# Antibody Fv mutants against a nucleotidyltransferase domain-containing protein

The target is a nucleotidyltransferase domain-containing protein from Alphaproteobacteria.

Target sequence (residues written without a prefix): MRRHDAIAALKGQSDAMRALGATGLYLFGSTVRDGASGSSDLDVFVDYDVHSSFSLIELVEIKQLLELRLGVQVDLTTRDSLDPLLRDRIEAWAERIF

Starting Fv (heavy chain H: and light chain L:, each numbered sequentially): VH: EVQLVESGGGLVQPGGSLRLSCAASGYTISGSSINWVRQAPGKGLEWVGRINFLIGLTQYSGKFKGRFTISADTSKNTAYLQMNSLRAEDTAVYYCARKLLGYSNYFDVWGQGTLVTVSS VL: DIQMTQSPSSLSASVGDRVTITCRSSQSLSRFNDIYFLEWYQQKPGKAPKLLIYKASFLHSGVPSRFSGSGSGTDFTLTISSLQPEDFATYYCFQGYDLPTTFGQGTKVEIK

Backbone model:
């Protein structure tokens, strides 16, 4: 899936993702095809309200929602679970979806 | 008053099928999830699976190997548990329970349960 | 899957006794902020369960103040400070943190 197509498809899911407790969504990594990278076609991370009832259940539902609606595998994490060695680079280059 | 009422339980032979209903009243199910929880006679509570009505997603305990399917008919404000390839170990009272989206991770409303007996 | 282990499996107690039930999870029930997705349910014979405690320590509306929950990480406790006749029941802990969500095996509190 091309990067700009991924951005458009992800934006189409914004309302559903907010209903699941996401307060922000970011696309990162090399999601435009030049070869397989890990086990997913899309790398995304979410923000959430740390004072809310957001658990791993909501992450599972967001992942399932995105995979169903976009038809690709999604590697989903949270901002606070990003690899500390890579976090600043990922945050600097990530595309904000909402 | 929010209520959930299960129905459709009964006696069924091993290998048979049965569909349970969870009829909701006092609220519209589209803003919630309905969870199925079962309890074998004299045993503890066991989560079966759930449907999130806002997004149409279902999740299941892996114990059932795809034998159970959860669905809903929003026009009837009702969730369903389709049980196939039933075994004696599936004998239990089956409850439905509600969780509201975005607030808490607890079951705030339970039905009274419906008994399923799987016996030759 | 997250395993939930309750102790004891059953106990006998008298009205007025202090009762303590423990629940241990096989992994932490919190992300990063000490919000624990641990609930306690009470069930009487022939009845559906009723919520007592959510987020490990928050008393659900209408639940008597003799019930309290505590704990963190993987170790959680339900306490009944002065057991009443209506408290003879089976108690379950439950994790709502990760799928599949799971119950403990239950603790039956009986009249001595």
């Amino acid at each position: 899936m091309r990067r700009h197509d991924a951005i458009a498809a992800l934006k189409g899911q914004s309302d559903a993702m907010r209903a699941l407790g996401a307060t922000g969504l970011y696309l990162f990594g090399s999601t435009v095809r030049d070869g397989a990278s890990g086990s997913s076609d899309l790398d995304v991370f979410v923000d959430y309200d740390v004072h809310s009832s957001f658990s791993l259940i909501e992450l599972v539902e967001i992942k399932q929602l995105l995979e169903l609606r976009l038809g690709v595998q999604v590697d989903l994490t949270t901002r606070d679970s990003l690899d500390p060695l890579l976090r600043d680079r990922i945050e600097a280059w990530a595309e904000r979806i909402f | 008053e929010v209520q959930l009422v299960e129905s459709g339980g009964g006696l069924v032979q091993p290998g048979g099928s049965l569909r349970l209903s969870c009829a909701a009243s006092g609220y519209t199910i589209s803003g919630s999830s309905i969870n199925w929880v079962r309890q074998a006679p004299g045993k503890g509570l066991e989560w079966v699976g759930r449907i999130n009505f806002l997004i149409g997603l279902t999740q299941y305990s892996g114990k059932f190997k795809g034998r159970f399917t959860i669905s809903a008919d929003t026009s009837k404000n009702t969730a369903y548990l389709q049980m196939n390839s039933l075994r004696a170990e599936d004998t239990a009272v089956y409850y439905c329970a509600r969780k509201l989206l975005g607030y808490s991770n607890y079951f705030d409303v339970w039905g009274q349960g419906t008994l399923v007996t799987v016996s030759s | 899957d997250i395993q939930m282990t309750q102790s004891p499996s059953s106990l006998s107690a008298s009205v007025g006794d202090r009762v303590t039930i423990t629940c241990r999870s096989s992994q932490s029930l919190s992300r990063f902020n000490d919000i624990y997705f641990l609930e306690w349910y009470q069930q009487k014979p022939g009845k559906a369960p009723k919520l007592l405690i959510y987020k490990a320590s928050f008393l659900h509306s209408g639940v008597p103040s003799r019930f309290s929950g505590s704990g963190s990480g993987t170790d959680f406790t339900l306490t009944i400070s002065s057991l009443q006749p209506e408290d003879f029941a089976t108690y379950y802990c439950f994790q709502g943190y990760d799928l599949p969500t799971t119950f403990g095996q239950g603790t039956k509190v009986e009249i001595k």

All structures and binding outcomes here are computed predictions rather than measurements.

## 1. H:S104L, L:G96F and L:L99P

H:S104 in CDR-H3 grazes S53. In CDR-L3, L:G96 lightly contacts S55 and I57, and L:L99 packs against I57 and V60. The mutant's predicted affinity is lower than that of the parent, here the starting design, which is kept.

L:F96 packs against I57 and L:P99 adds L56, but H:L104 finds no stable contact and H:Q59 loses its hydrogen bond to Q64. The added nonpolar contact apparently does not offset the losses.

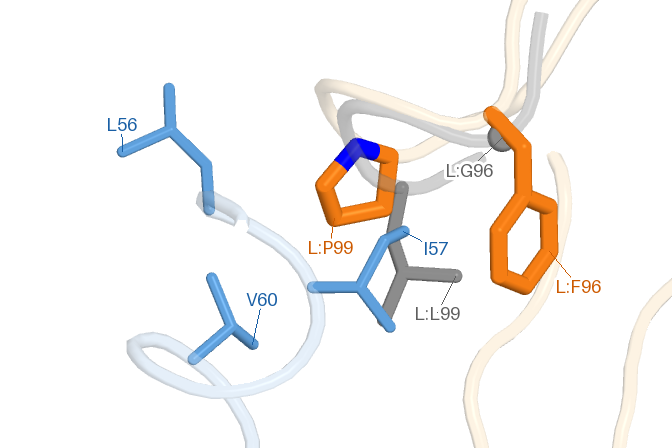
L:L99P and L:G96F near L56, I57 and V60, with old side chains in gray, new ones in orange and target residues in blue. Throughout, dashed lines are the polar contacts of just the one model drawn; the text goes by what most predictions agree on, which may be fewer bonds.

## 2. L:R31L, L:F37H and L:G96R

In CDR-L1, L:R31 hydrogen-bonds to Y48 and T78 and forms a salt bridge with D80, while L:F37 rests on S53 and S55. L:G96 only brushes S55 and I57. Predicted affinity goes up, and this mutant becomes the parent.

L:L31 trades the polar bonds for packing against Y48, F54, S55 and L56. L:H37 adds a hydrogen bond to the F54 backbone. L:R96 bonds to S55 and the S53 backbone and forms a salt bridge with E58. Together they plausibly suit a loop that offers both hydrophobic side chains and exposed backbone, although their separate contributions are unknown.

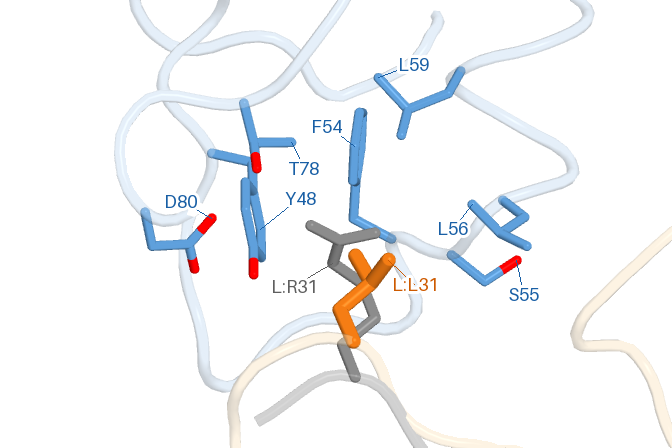
L:R31L with Y48, F54, S55, L56, T78 and D80.

## 3. L:F32Q and L:L99F

L:F32 in CDR-L1 lies against D80 and S81, and L:L99 now touches only I57. With both mutations, binding is expected to increase relative to the parent, and both are carried forward.

L:Q32 retains the D80 contact, and L:F99 spans I57 and V60. Glutamine may be a better neighbor for an aspartate, while the phenyl ring covers more of the hydrophobic helix face. Either could account for the gain.

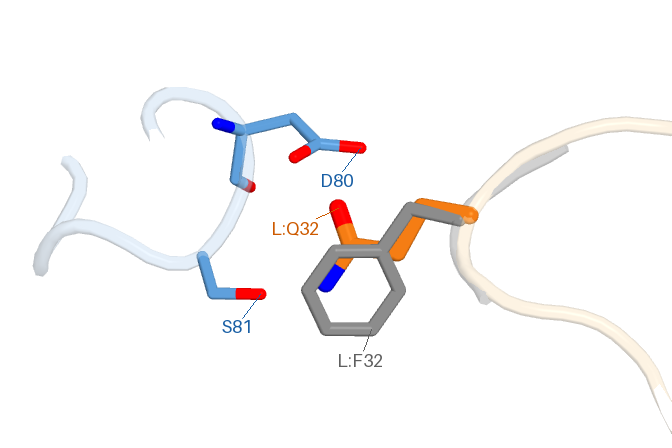
L:F32Q beside D80 and S81.

## 4. H:S104P, L:R96Q and L:Y97D

H:S104 grazes S53, and L:R96 engages S53, S55, I57 and E58. L:Y97 in CDR-L3 packs against S55 and L56, with its backbone hydrogen-bonded to S55, L56 and I57. The mutant is predicted to bind far worse than the parent and is discarded.

L:Q96 loses the arginine's hydrogen bonds and salt bridge. L:D97 keeps only the backbone bonds to L56 and I57, and H:P104 makes no lasting contact. Removing a positive charge near E58 while placing a carboxylate by hydrophobic L56 probably contributes.

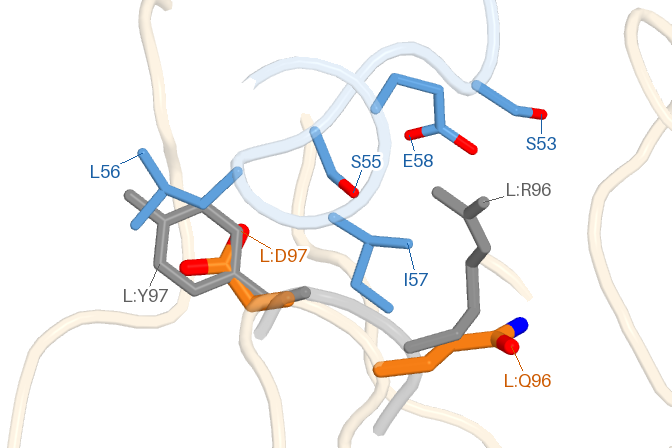
L:Y97D and L:R96Q with S53, S55, L56, I57 and E58.

## 5. H:Y103L, L:Y97D and L:F99V

H:Y103 in CDR-H3 packs against H51 and S52 and hydrogen-bonds to H51 and S53. L:Y97 covers S55 and L56, and L:F99 covers I57 and V60. The modelled complex shows severely impaired binding, so the parent stays.

The mutant cannot be placed reliably on the target, leaving no contacts to interpret. Losing three aromatic side chains at once may remove too much packing surface.

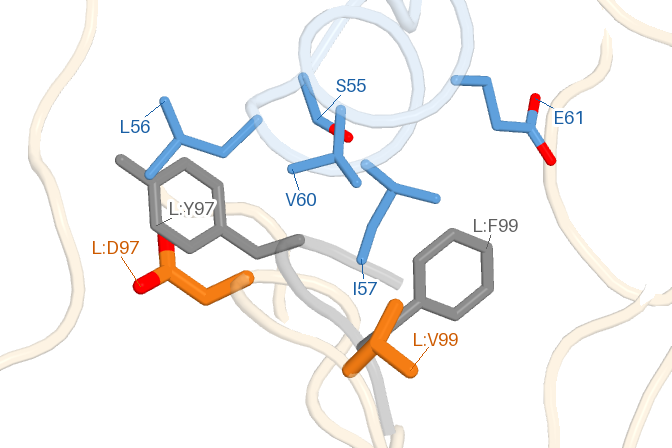
L:Y97D and L:F99V with S55, L56, I57, V60 and E61.

## 6. H:N105Y and L:Y97W

H:N105 in CDR-H3 rests against S53, and L:Y97 sits on S55 and L56. Predicted affinity is far lower than the parent's, and neither mutation is kept.

Both new residues preserve the old contacts, but L:L31 loses S55 and L56, and L:R96 loses I57. The larger rings may disturb their neighbors, though the contacts do not fully explain a drop this large.

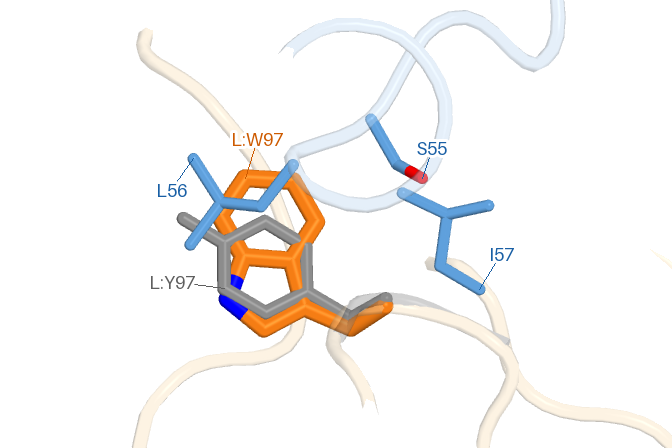
L:Y97W with S55, L56 and I57.

## 7. H:L57I, L:H37F and L:R96N

H:L57 in CDR-H2 touches Q64. L:H37 hydrogen-bonds to the backbone of S53 and F54, and L:R96 bonds to S53, S55 and E58. Predicted affinity goes down, leaving the parent in place.

H:I57 adds L65, but L:F37 packs without hydrogen bonding and L:N96 only skims S55 and I57. The likely cost is the polar network, since phenylalanine has no side-chain donor and asparagine is short and uncharged.

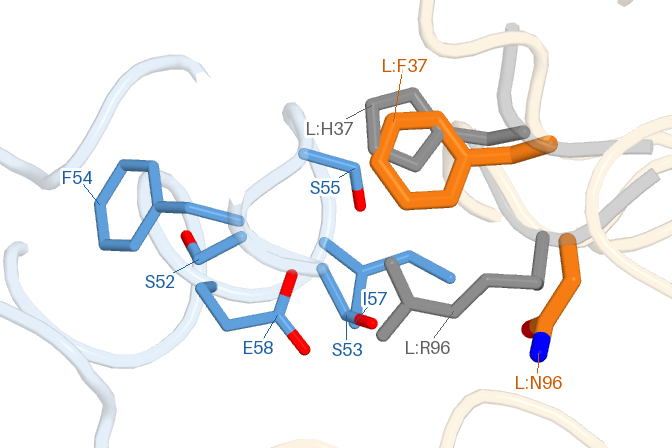
L:H37F and L:R96N with S53, F54, S55, I57 and E58.

## 8. L:F58N and L:Y97L

L:F58 in CDR-L2 has no persistent target contact, while L:Y97 packs against S55 and L56. Binding is expected to stay about level with the parent, which is retained.

L:N58 also stays clear of the target. L:L97 gives up packing against S55 but keeps L56 and all the backbone hydrogen bonds. This suggests that the position needs its backbone and some hydrophobic cover more than an aromatic ring.

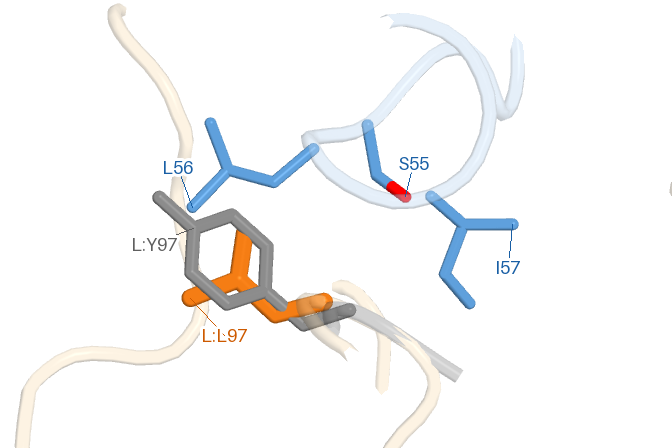
L:Y97L with S55, L56 and I57.

## 9. H:L57I, H:S104N and L:T101L

H:L57 contacts Q64, H:S104 grazes S53, and L:T101 in CDR-L3 touches I57. The mutant is predicted to bind better than the parent and replaces it.

H:I57 again reaches L65, H:N104 remains marginal, and L:L101 meets I57 with a fully nonpolar side chain. Elsewhere, H:N52, H:Y103 and L:K55 gain packing against E61, D49 and S52, respectively. Better hydrophobic contact along the helix is a plausible cause, but no mutation is isolated.

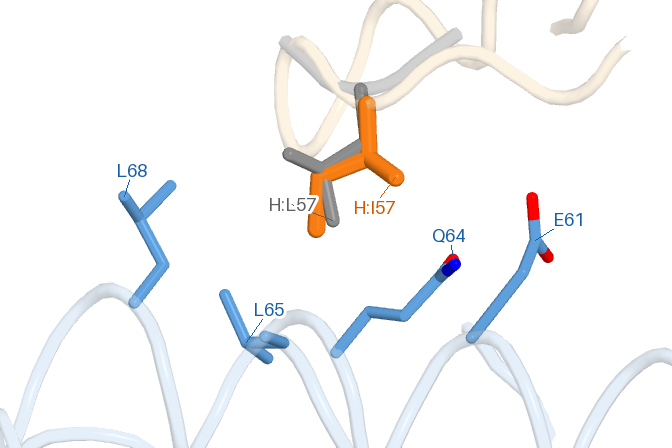
H:L57I with E61, Q64, L65 and L68.

## 10. H:T58V, H:Y103S and L:L31F

H:T58 in CDR-H2 makes no stable contact. H:Y103 covers D49, H51 and S52, and L:L31 covers Y48 and F54 through L56. The modelled complex shows impaired binding, and the mutant is set aside.

H:V58 remains out of contact, and L:F31 extends to L59 and T78. H:S103 keeps its backbone bonds to S53 but loses D49 and H51, and H:N105 loses a bond to S53. The weaker CDR-H3 contact may outweigh the extra light-chain packing.

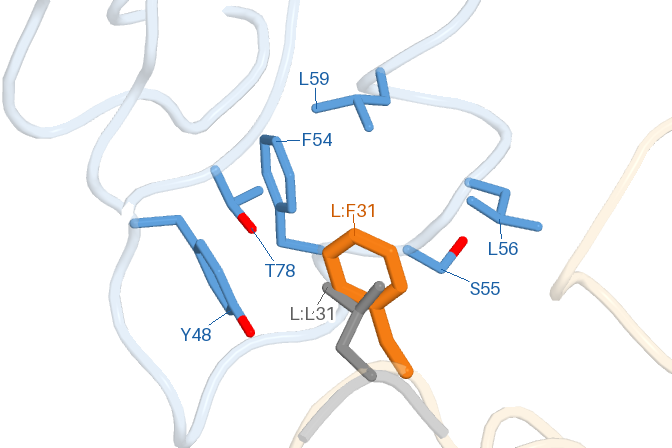
L:L31F with Y48, F54, S55, L56, L59 and T78.

## 11. H:L101N and L:Y97L

H:L101 in CDR-H3 brushes A19, and L:Y97 lies on S55 and L56. Predicted affinity is similar to that of the parent, which is kept.

H:N101 only grazes A19 and L20, and H:N105 loses a hydrogen bond to E58. L:L97 behaves as in mutant 8, supporting the inference that leucine can stand in for this tyrosine.

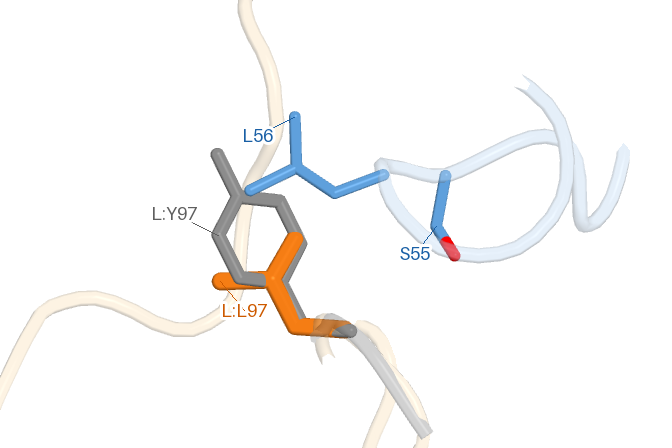
L:Y97L beside S55 and L56.

## 12. H:G102L, L:I35V and L:L101W

H:G102 in CDR-H3 skims A19 and S53, L:I35 in CDR-L1 packs against H51, and L:L101 touches I57. Predicted affinity falls sharply, and the parent is unchanged.

H:L102 reaches G21, S52 and S53, but neighboring H:Y103 loses its packing against D49 and H51 and its bond to the S53 backbone. L:V35 no longer reaches H51, and L:W101 gains no new partner. Added bulk at the glycine may displace CDR-H3, compounding the loss around H51.

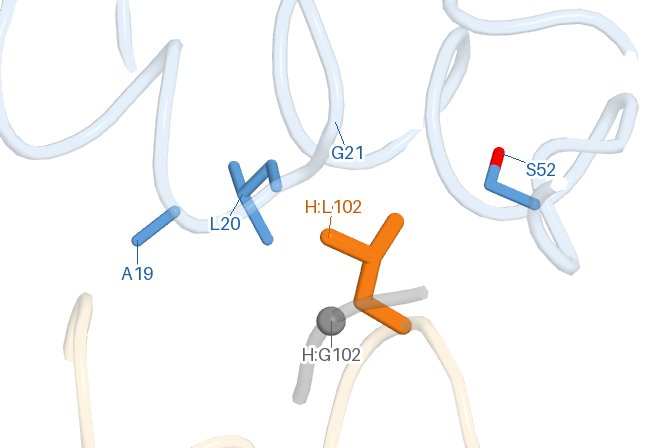
H:G102L with A19, L20, G21 and S52.

## 13. H:Y103V, L:Q32S and L:H37F

H:Y103 engages D49 and H51 through S53, L:Q32 touches D80, and L:H37 bonds to the S53 and F54 backbone. Binding is expected to decrease relative to the parent, so the mutations are dropped.

H:V103 retains only a faint S53 contact, L:S32 shifts to V50, and L:F37 forms no hydrogen bonds. H:N105, L:N33 and L:K55 each lose a bond to the same target loop, which probably leaves it less firmly held.

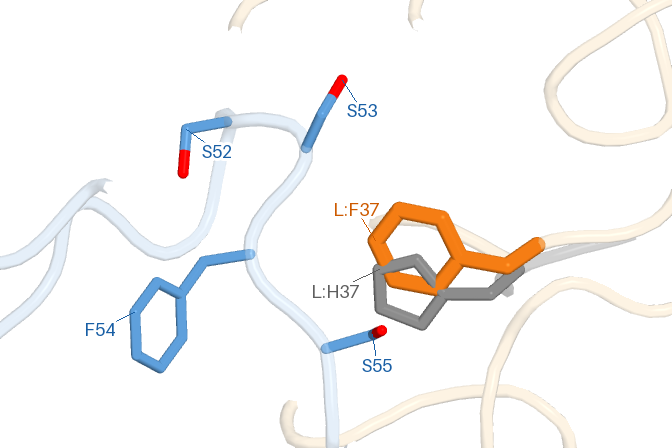
L:H37F with S52, S53, F54 and S55.

## 14. H:R50F, H:Y103E and L:F99V

H:R50 in CDR-H2 forms a salt bridge with E61, H:Y103 packs against D49, H51 and S52, and L:F99 spans I57 and V60. The mutant is predicted to bind worse than the parent and is not adopted.

H:F50 replaces the salt bridge with packing against I57 and E61, H:E103 puts a negative charge near D49, and L:V99 scarcely reaches I57. Poorer charge matching and lost packing likely outweigh a new salt bridge between H:K99 and E58.

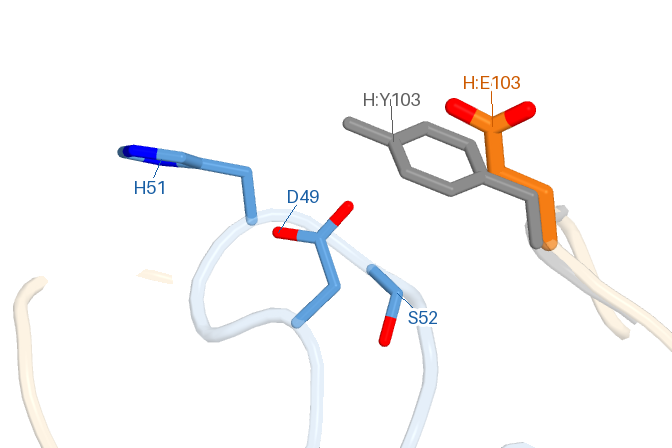
H:Y103E with D49, H51 and S52.

## 15. H:Y103F, H:N104E and L:L101F

H:Y103 covers D49, H51 and S52 and bonds to S53 through its backbone. H:N104 grazes S53, and L:L101 contacts I57. The modelled complex shows strongly impaired binding, and the parent is retained.

H:F103 packs against S52 through F54 and E58 instead, without the backbone bonds. H:E104 bonds to S53, but H:N105 loses its bonds to S53 and E58. L:F101 still touches I57. CDR-H3 appears to sit differently, and the cause cannot be narrowed to the missing tyrosine hydroxyl.

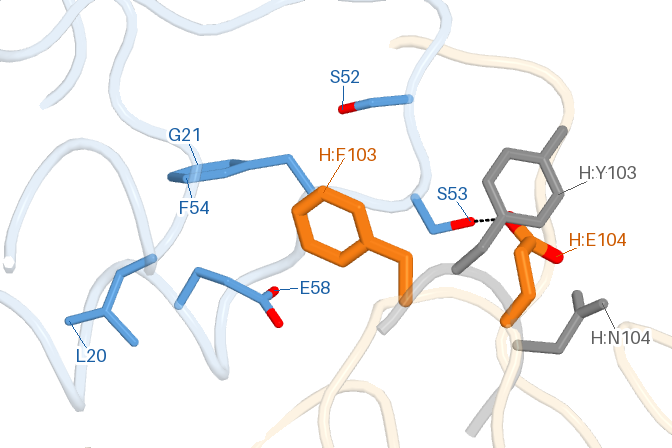
H:Y103F and H:N104E with S52, S53, F54 and E58, the old binder superimposed on the new pose.

## 16. H:L54F, H:Y103T and L:I35L

H:L54 in CDR-H2 lightly touches A16 and A19, H:Y103 lies against D49, H51 and S52, and L:I35 contacts H51. Predicted affinity is lower than the parent's, so the mutant is discarded.

H:F54 packs more fully against both alanines, and L:L35 keeps H51. H:T103 preserves the backbone bonds but none of the ring's packing, and L:K55 loses contact with S52 and S53. As in mutant 10, gains elsewhere seem not to compensate for a small residue at H:103.

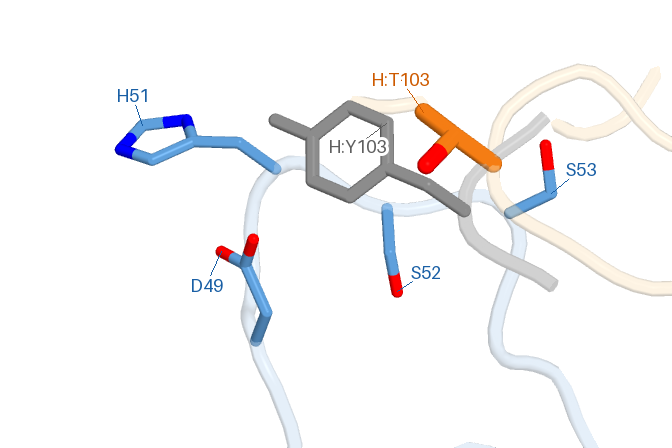
H:Y103T with D49, H51, S52 and S53.

## 17. L:H37F, L:R96N and L:F99L

L:H37 bonds to the S53 and F54 backbone, L:R96 bonds to S53, S55 and E58, and L:F99 covers I57 and V60. Predicted affinity drops steeply, and the parent stays.

L:L99 keeps both partners, but L:F37 and L:N96 lose the polar network, as in mutant 7. H:Y103 also loses D49, H51 and its bond to the S53 backbone. The repeated result suggests that the histidine, the arginine or both help position the target loop.

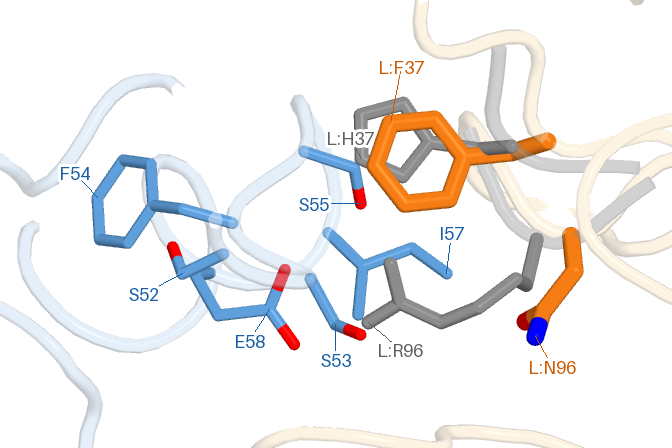
L:H37F and L:R96N with S52 through S55, I57 and E58.

## 18. L:L31V and L:K55S

L:L31 packs against Y48 and F54 through L56. L:K55 in CDR-L2 bonds to the H51 backbone and lies along S52 and S53. Binding is expected to decrease greatly relative to the parent, and neither mutation is kept.

L:V31 loses F54 and L56, and L:S55 has no stable target contact. Both side chains are probably too short to reach their former partners.

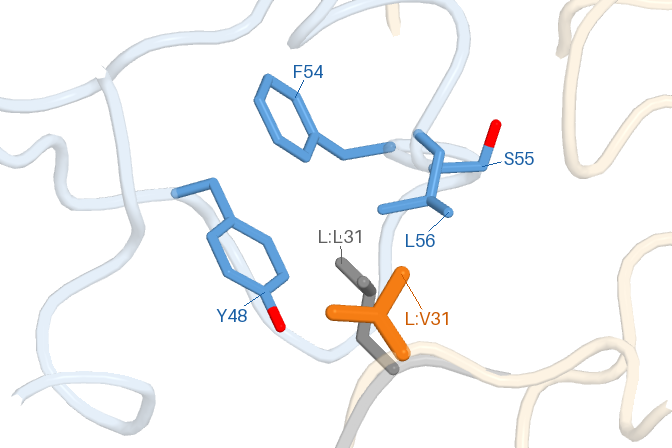
L:L31V with Y48, F54, S55 and L56.

## Final design

The best design is mutant 9, which carries H:L57I, H:S104N, L:R31L, L:F32Q, L:F37H, L:G96R, L:L99F and L:T101L. It is predicted to bind far better than the starting Fv, with a confidently modelled interface.

Final sequence: VH: EVQLVESGGGLVQPGGSLRLSCAASGYTISGSSINWVRQAPGKGLEWVGRINFLIGITQYSGKFKGRFTISADTSKNTAYLQMNSLRAEDTAVYYCARKLLGYNNYFDVWGQGTLVTVSS VL: DIQMTQSPSSLSASVGDRVTITCRSSQSLSLQNDIYHLEWYQQKPGKAPKLLIYKASFLHSGVPSRFSGSGSGTDFTLTISSLQPEDFATYYCFQRYDFPLTFGQGTKVEIK

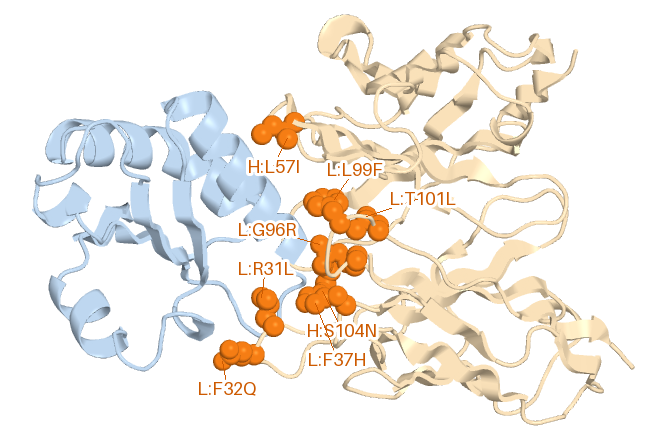
The final complex, with the target in pale blue, the binder in pale orange and side chains that differ from the start as orange spheres.

## What the predictions favor

Because mutations were made in groups, these preferences are inferences. The interface centers on the target's Y48–S55 loop and the helix that follows. Along the loop, the predictions favor hydrogen-bond donors with enough reach: histidine at L:37, lysine at L:55 and arginine at L:96, which also pairs with E58. They favor tyrosine at H:103, against D49, H51 and S52, since every mutant replacing it fares worse.

Hydrophobic patches call for fitted nonpolar side chains: leucine at L:31 for Y48, F54 and L56, phenylalanine at L:99 for I57 and V60, leucine at L:101 for I57, and isoleucine at H:57 for L65. L:97 supplies backbone hydrogen bonds and accepts tyrosine or leucine. Arginine at H:50 complements E61.

The predictions disfavor acidic residues at L:97 and H:103, and shortening the side chains at L:31, L:55, L:96 or L:99. Extra bulk at H:102, H:105, L:97 or L:101 appears only in mutants with large predicted losses. New contacts at the edges do not appear to repay a weaker hold on the central loop.